Client: How does a binder grip a helix face made largely of alanine, with few polar groups to pair with and a strand edge alongside? That is the site on UPF0102 protein SAMN02745146_0590, from Cytophagales.

The target sequence is: MASAAHLLGQAGEAAAAAHLIAQGYTIVRRNYRYRRAEVDLIAQHGSKLLVFVEVKARSSAQFGHPEEFVTERKRQLFGLAAEQYQEEVDWQGDIRFDILALLQVADGFRINHFEDAFY

The starting nanobody is: EVQLVESGGGLVQAGGSLRLSCAASGFTSGYVGDGWYRQAPGKQRVVVASIDLLDIINYANSVKGRFTISRDNAKNTVYLQMNSLKPEDTAVYYCARGTYSNGIVPYSWGQGTQVTVSS

Structure prediction before any mutation:
Amino acid sequence: MASAAHLLGQAGEAAAAAHLIAQGYTIVRRNYRYRRAEVDLIAQHGSKLLVFVEVKARSSAQFGHPEEFVTERKRQLFGLAAEQYQEEVDWQGDIRFDILALLQVADGFRINHFEDAFY
Amino acid sequence: EVQLVESGGGLVQAGGSLRLSCAASGFTSGYVGDGWYRQAPGKQRVVVASIDLLDIINYANSVKGRFTISRDNAKNTVYLQMNSLKPEDTAVYYCARGTYSNGIVPYSWGQGTQVTVSS
Repeated sequence: MASAAHLLGQAGEAAAAAHLIAQGYTIVRRNYRYRRAEVDLIAQHGSKLLVFVEVKARSSAQFGHPEEFVTERKRQLFGLAAEQYQEEVDWQGDIRFDILALLQVADGFRINHFEDAFY
Repeated sequence: EVQLVESGGGLVQAGGSLRLSCAASGFTSGYVGDGWYRQAPGKQRVVVASIDLLDIINYANSVKGRFTISRDNAKNTVYLQMNSLKPEDTAVYYCARGTYSNGIVPYSWGQGTQVTVSS
């Protein structure tokens, strides 16, 4: 049977979205797909910054460096999707690739936000 | 500071139906999602169904097709419609709400409502 952490981790996009909204972002797209690329959330801060977000659910307290969360293939696919999305919306500002890592704790989640985590 | 109160539990024959309600009161900011959990005697509390701020709904495999979670935002109430009940569904049912604050998503829990399914 799936654990409580597992089911909430699959819904962890909502926790990540709530975090981004609290930081002043607007969620402009969810589950963006282009070819084999998938981006969990796309968020926008004003007209200047567009952020492509990978949401990771963890079941242990150990957090590594951001590169431990992202394979080289994932980086390449994220870049491809980001280029396509920028063209779709004629984006003229900056972009950033972020990871939000979610760790279930006793009665909730802790969120670690790794900005510019894809290099 | 959100308070959650479950209602709608009781004794029902196998094959029957119950509708659980979870009324939320008090201040809620940073809403992330609601879930229904259950705890059978001698077992750990496990998730049954969830609905989040992005309107993504998840169910445990054991209840898919029989249980339906829904939300009435005007009444700040979350429901669990339980159909085709089986003795294995006997448990205390709890609702929980996750809210975001400063990098943490703590959960608030109700006191629980007993559901007993007899043959």

Consultant: Alanine offers little to wrap around, so such sites generally call for close fit and backbone hydrogen bonds. All structures and outcomes here are computed, not measured. Numbering runs sequentially along each chain, with no antibody scheme.

At the start, the binder's Val32 in CDR1 and Asp52, Leu53 and Leu54 in CDR2 gather around target Ala14. In CDR3, Tyr100 meets the helix at target His19, while Gly103, Val105 and Tyr107 form backbone hydrogen bonds with target Ile111, Phe109 and Asp107.

Client: What does D52V/Y100T/V105Q do?

Consultant: It gives a predicted loss, and the mutant cannot be placed reliably. Threonine is probably too short to replace Tyr100 against target Ala18, His19, Ala22 and Ile111, and glutamine brings a polar group toward target Ala15 and Phe109. Their effects cannot be separated from that of D52V, beside target Ala14.

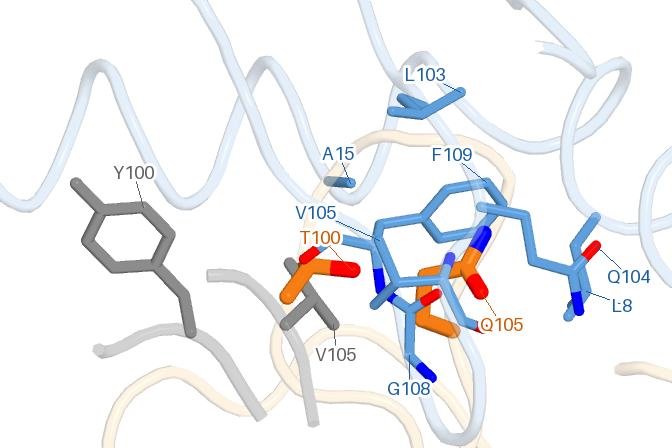
Y100T and V105Q on the earlier pose, with old side chains gray, new ones orange and target residues, including Ala15 and Phe109, blue. These views use one predicted model apiece and draw its polar contacts as dashes; the text counts only contacts that most of the models share.

Client: And Y100S/G103Y/P106H, all in CDR3?

Consultant: The modelled interaction gets weaker, with no dependable pose. Serine removes the ring lying on the helix, tyrosine adds bulk where the loop pairs with target Ile111, and histidine replaces a proline at the fringe. Any of these could contribute.

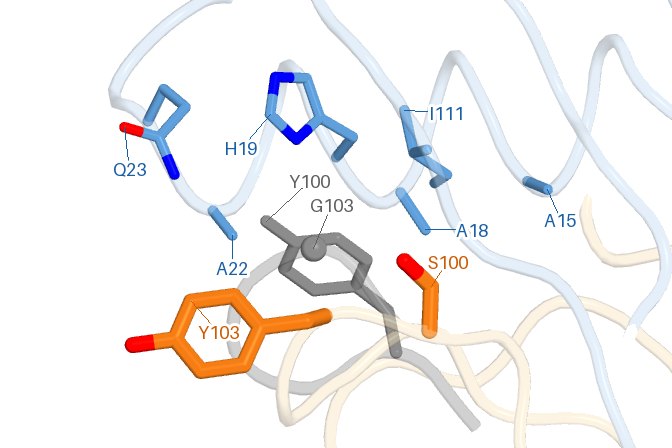
G103Y and Y100S on the earlier pose, near target His19, Ala22 and Ile111.

Client: How does V32L/L54Q fare?

Consultant: It is a predicted loss, so the start remains the current lead. Without a trustworthy pose, I can only infer that leucine crowds target Ala14 and Ala15, or that glutamine poorly replaces Leu54 against target Glu13, Ala14, Ala17 and Arg30.

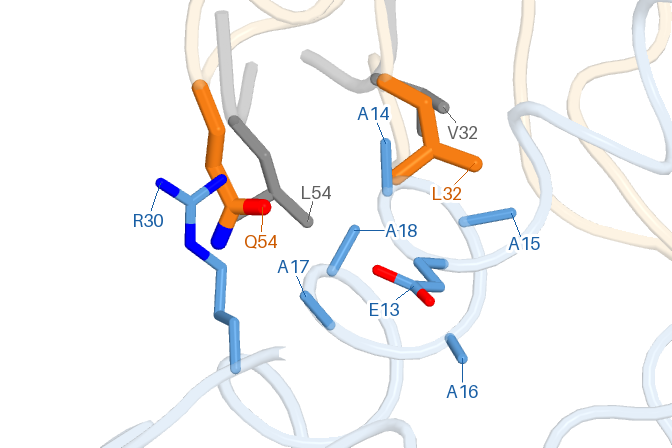
L54Q and V32L on the earlier pose, with target Ala14, Ala15 and Arg30.

Client: What about G103N alone?

Consultant: The modelled interaction gets stronger, and this mutant becomes the current lead. Asn103 keeps glycine's backbone hydrogen bond to target Ile111 and adds a hydrogen bond to target His19. Its small amide plausibly helps by letting one residue engage both strand and helix.

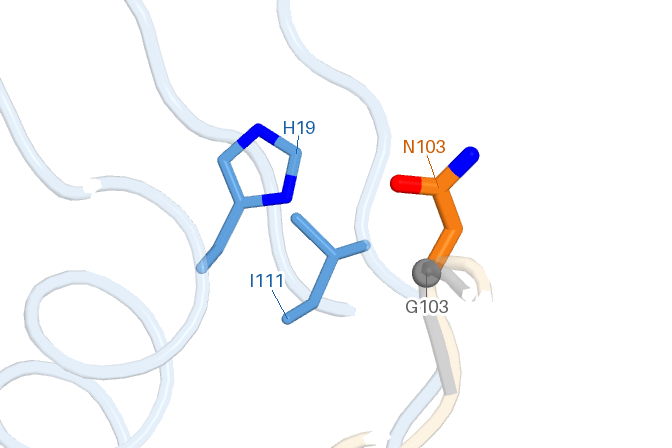
G103N with target His19 and Ile111.

Client: What happens with I56V in CDR2?

Consultant: A large predicted loss follows, and no clear pose emerges. Ile56 only grazes target Arg30, so the contacts do not explain why removing a single carbon costs so much.

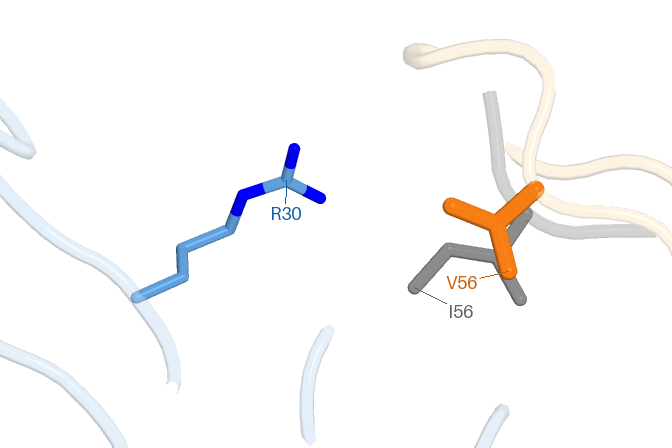
I56V on the earlier pose, beside target Arg30.

Client: And D52F/I56V/Y107F?

Consultant: That is a predicted gain, and all three mutations carry forward. Where Asp52 meets only target Ala14, Phe52 covers Gln10 and Ala11 too, as a flat ring can on an alanine-rich surface. Val56 now rests against target Arg30. Phe107 keeps the backbone bond to target Asp107, though it packs less there. The binder's Leu53 and Leu54 leave target Ala14 and pick up Ala17 and Ile27, respectively.

Phe52 is a tempting explanation, but nothing isolates it. The effect of I56V evidently depends on its company.

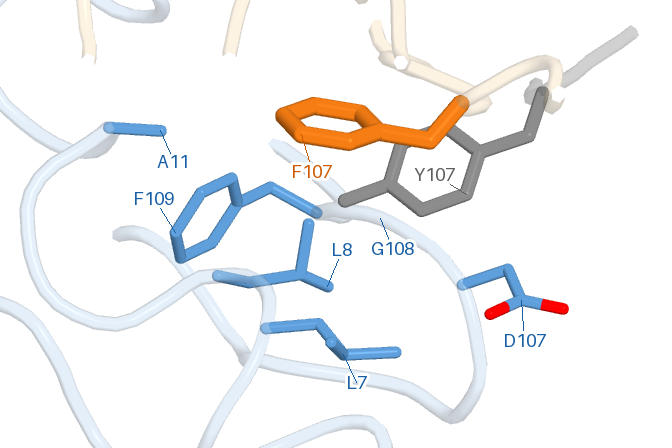
Y107F with target Leu7, Asp107, Gly108 and Phe109.

Client: What comes of L53I/Y100F?

Consultant: The modelled interaction gets much weaker, and the placement is uncertain. Phenylalanine lacks the hydroxyl with which Tyr100 can bond to target His19. Isoleucine branches closer to the backbone than Leu53 and may fit target Ala17, Ala18 and Ile21 less well. Either could be responsible.

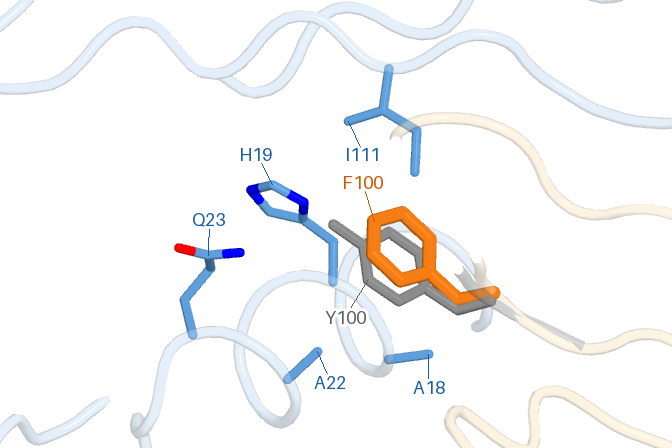
Y100F with target Ala18, His19, Ala22 and Ile111.

Client: How about V32W/V56Q?

Consultant: The predicted loss is large, with no settled pose. Tryptophan probably cannot fit where Val32 meets target Ala14 and Ala15. Glutamine also replaces the compact nonpolar contact with target Arg30, so the cause may be shared.

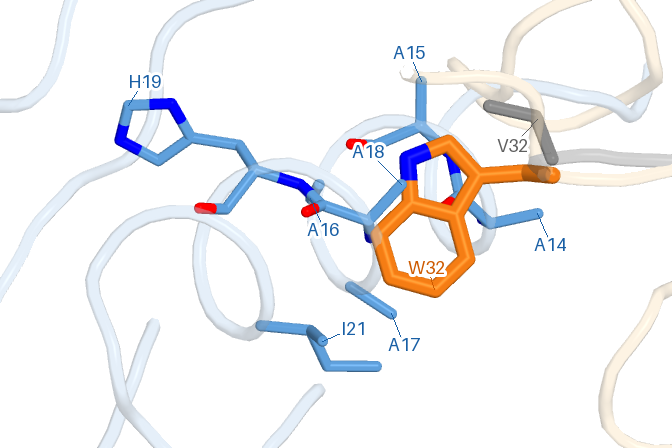
V32W on the earlier pose, with target Ala14, Ala15 and Ala18.

Client: What does V105G do?

Consultant: It causes a large predicted loss and leaves no reliable pose. Val105 sits against target Ala15 while its backbone bonds to target Phe109. Glycine could still make that bond, so the likely costs are lost packing and a floppier strand.

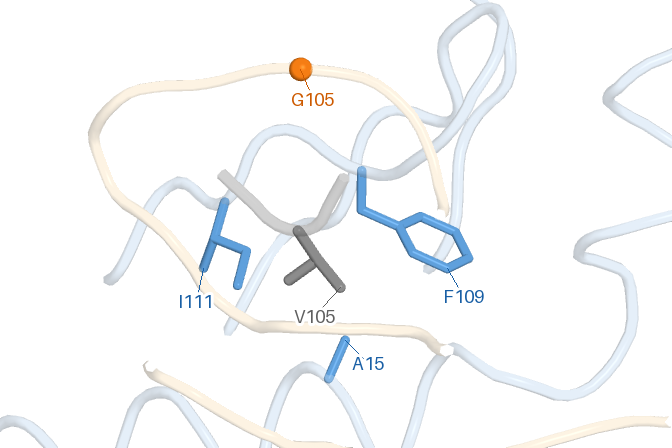
V105G on the earlier pose, with target Ala15, Phe109 and Ile111.

Client: And V32A/S50N/V56D?

Consultant: The modelled interaction is far weaker, and its geometry is unresolved. Alanine may leave a gap over target Ala14 and Ala15, while asparagine enlarges a residue that just brushes target Gln10. Aspartate could in principle pair with target Arg30, but that possibility does not rescue this combination.

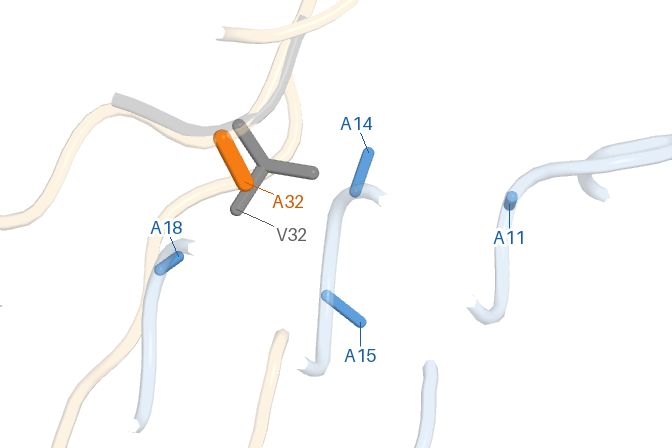
V32A with target Ala11, Ala14, Ala15 and Ala18.

Client: What about V32L by itself?

Consultant: That gives a large predicted loss, with no convincing placement, and here position 32 is isolated. Leucine is hydrophobic like valine but longer and differently branched, which suggests that the space against target Ala14 and Ala15 selects for shape.

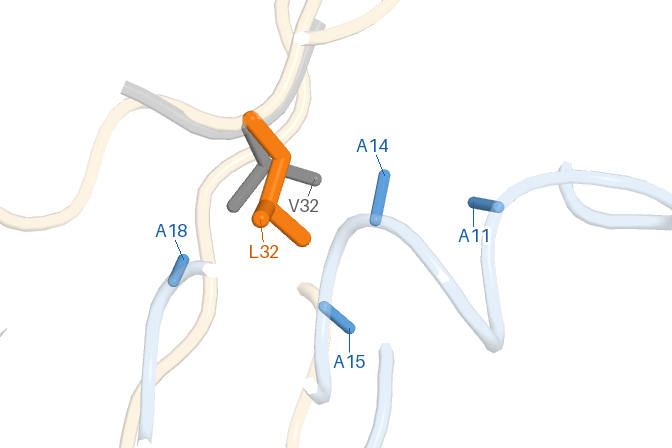
V32L on the earlier pose, facing target Ala14 and Ala15.

Client: How does N58D/P106K compare?

Consultant: It brings a large predicted gain and becomes the current lead. The contacts do not account for it. Asn58 packs against target Gln10 and hydrogen-bonds to it, whereas Asp58 hardly reaches it. Lys106, like the proline, only skims target Asp107. Attraction to that aspartate or a freer CDR3 backbone might help, but neither mutation can take the credit alone.

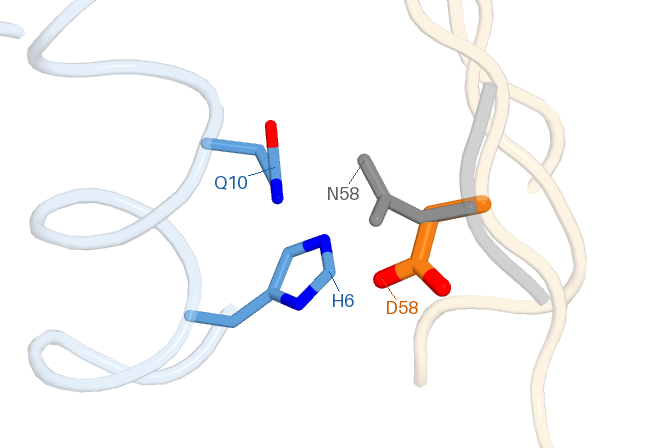
N58D with target His6 and Gln10.

Client: What if N103G puts the glycine back?

Consultant: The modelled interaction is essentially unchanged, and the current lead keeps Asn103. The bond to target His19 and the packing against Ile111 go, but the backbone bond stays. Framework residues Arg45 and Trp109 of the binder also pick up target Met1. The amide that helps earlier seems dispensable in this background.

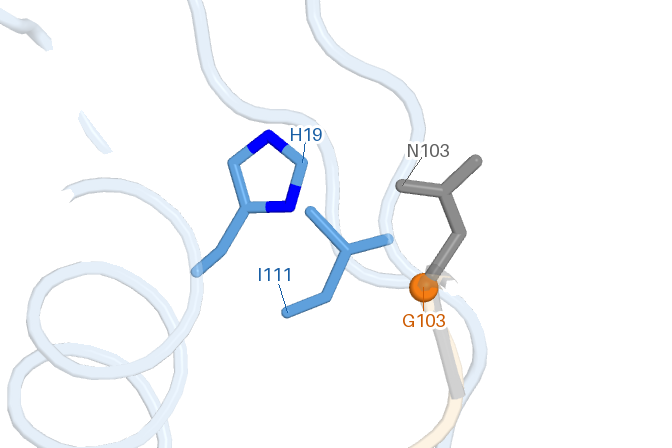
N103G with target His19 and Ile111.

Client: And F107Y?

Consultant: The prediction stays level, so Phe107 remains. Tyrosine keeps the backbone bond to target Asp107 and the packing against Gly108 and Phe109. It loses target Leu7, and binder Leu53 slips off target Ala17 and Ile21, at no evident cost. Either ring appears acceptable.

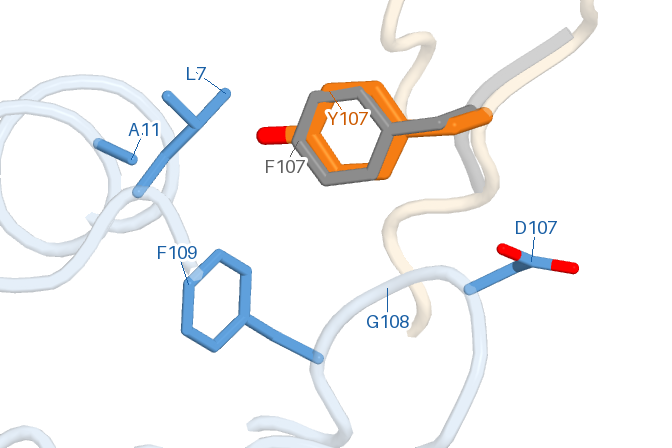
F107Y with target Leu7, Asp107, Gly108 and Phe109.

Client: What does L53Y/V56Y give?

Consultant: The modelled interaction gets weaker, and the binder shifts. Tyr53 gives up leucine's seat on target Ala17, Ala18 and Ile21, only grazing the last, while position 56 trades target Arg30 for Ile27. Binder Val32 and Phe52 slide along the helix toward target Ala18 and Ala17. The larger rings probably push CDR2 out of its close fit.

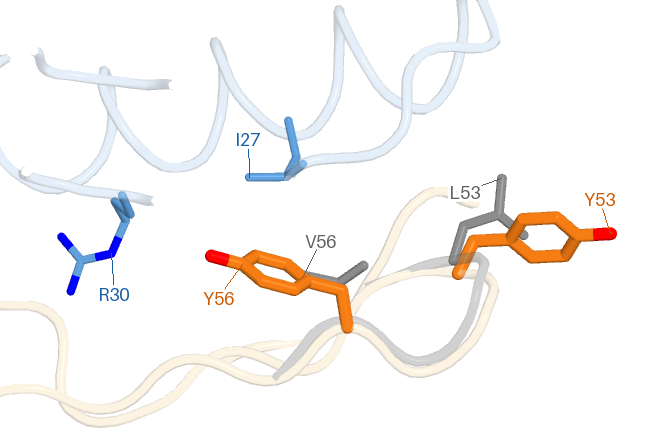
L53Y and V56Y with target Ile27 and Arg30, the old binder laid onto the new pose.

Client: How about F52D/F107Y?

Consultant: There is no appreciable predicted change, and the current lead stands. Asp52 loses target Gln10 and Ala11 but keeps Ala14 and forms a salt bridge with Arg30, while Tyr107 retains the backbone bond to target Asp107. Charge pairing may compensate for the lost ring. Val56 is thus tolerated here without either phenylalanine.

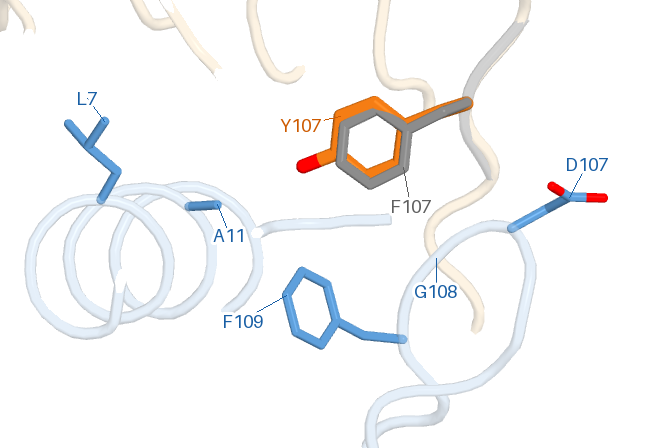
F107Y with target Leu7, Ala11, Asp107 and Phe109.

Client: What happens with V56M/I104P?

Consultant: The result is a large predicted loss. Met56 extends beyond target Arg30 to Glu13 and Ala14, but Pro104 keeps little of isoleucine's contact with target Arg110. Binder Leu53 also loses target Ala17 and Ile21, and Tyr100 loses target Ala22. Proline may distort the paired stretch of CDR3, or methionine may displace its neighbours.

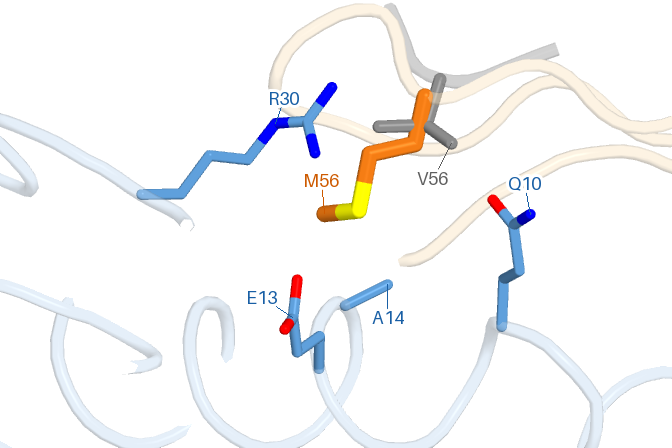
V56M with target Gln10, Glu13, Ala14 and Arg30.

Client: And V32Y/F52V/L54Q?

Consultant: The modelled interaction becomes much weaker, with no credible pose. Tyrosine probably overfills the space at target Ala14 and Ala15. Valine offers less cover than Phe52 for target Gln10 and Ala11, and glutamine puts a polar group where Leu54 meets target Ile27 and Arg30. Their shares are unknown.

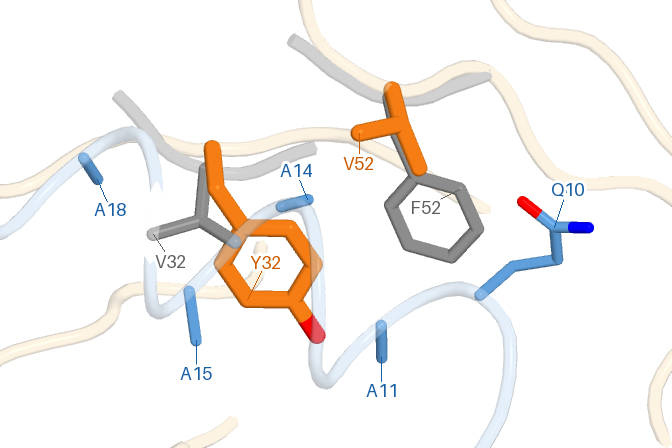
F52V and V32Y on the earlier pose, with target Gln10, Ala11, Ala14 and Ala15.

Client: Which design ranks highest overall?

Consultant: The one carrying D52F/I56V/N58D/G103N/P106K/Y107F, a large predicted gain over the start with a confidently modelled interface.

Its sequence is: EVQLVESGGGLVQAGGSLRLSCAASGFTSGYVGDGWYRQAPGKQRVVVASIFLLDVIDYANSVKGRFTISRDNAKNTVYLQMNSLKPEDTAVYYCARGTYSNNIVKFSWGQGTQVTVSS

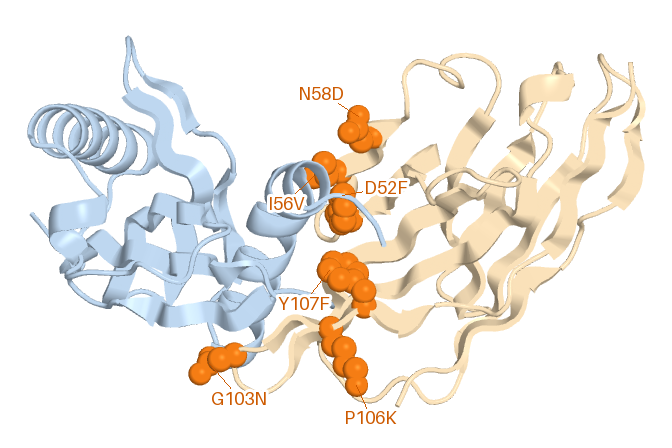
The final complex, with the target pale blue, the binder pale orange and side chains that differ from the start as orange spheres.

Client: So what does this target want from a binder?

Consultant: The predictions favor closely sized nonpolar side chains on the helix. That means Val32 against target Ala14 and Ala15, and Val105 against target Ala15 and Phe109, both supported by single mutations. Combined mutations suggest keeping Leu53 on target Ala17, Ala18 and Ile21, Leu54 by target Ile27 and Arg30, and Tyr100 with its bond to target His19.

Along the strand edge, they favor a CDR3 whose backbone at 103, 105 and 107 pairs with target Ile111, Phe109 and Asp107. Asp58 and Lys106 are favored together, for unclear reasons. With that pair present, 103 accepts asparagine or glycine, 107 phenylalanine or tyrosine, and 52 phenylalanine or, alongside Tyr107, aspartate. Position 56 seems to suit a compact branched residue, though which one depends on context.

The predictions argue against enlarging Val32 or stripping the side chain from Val105. Less directly, they disfavor shrinking Tyr100, making Leu54 polar, placing rings at both 53 and 56, and putting proline at 104.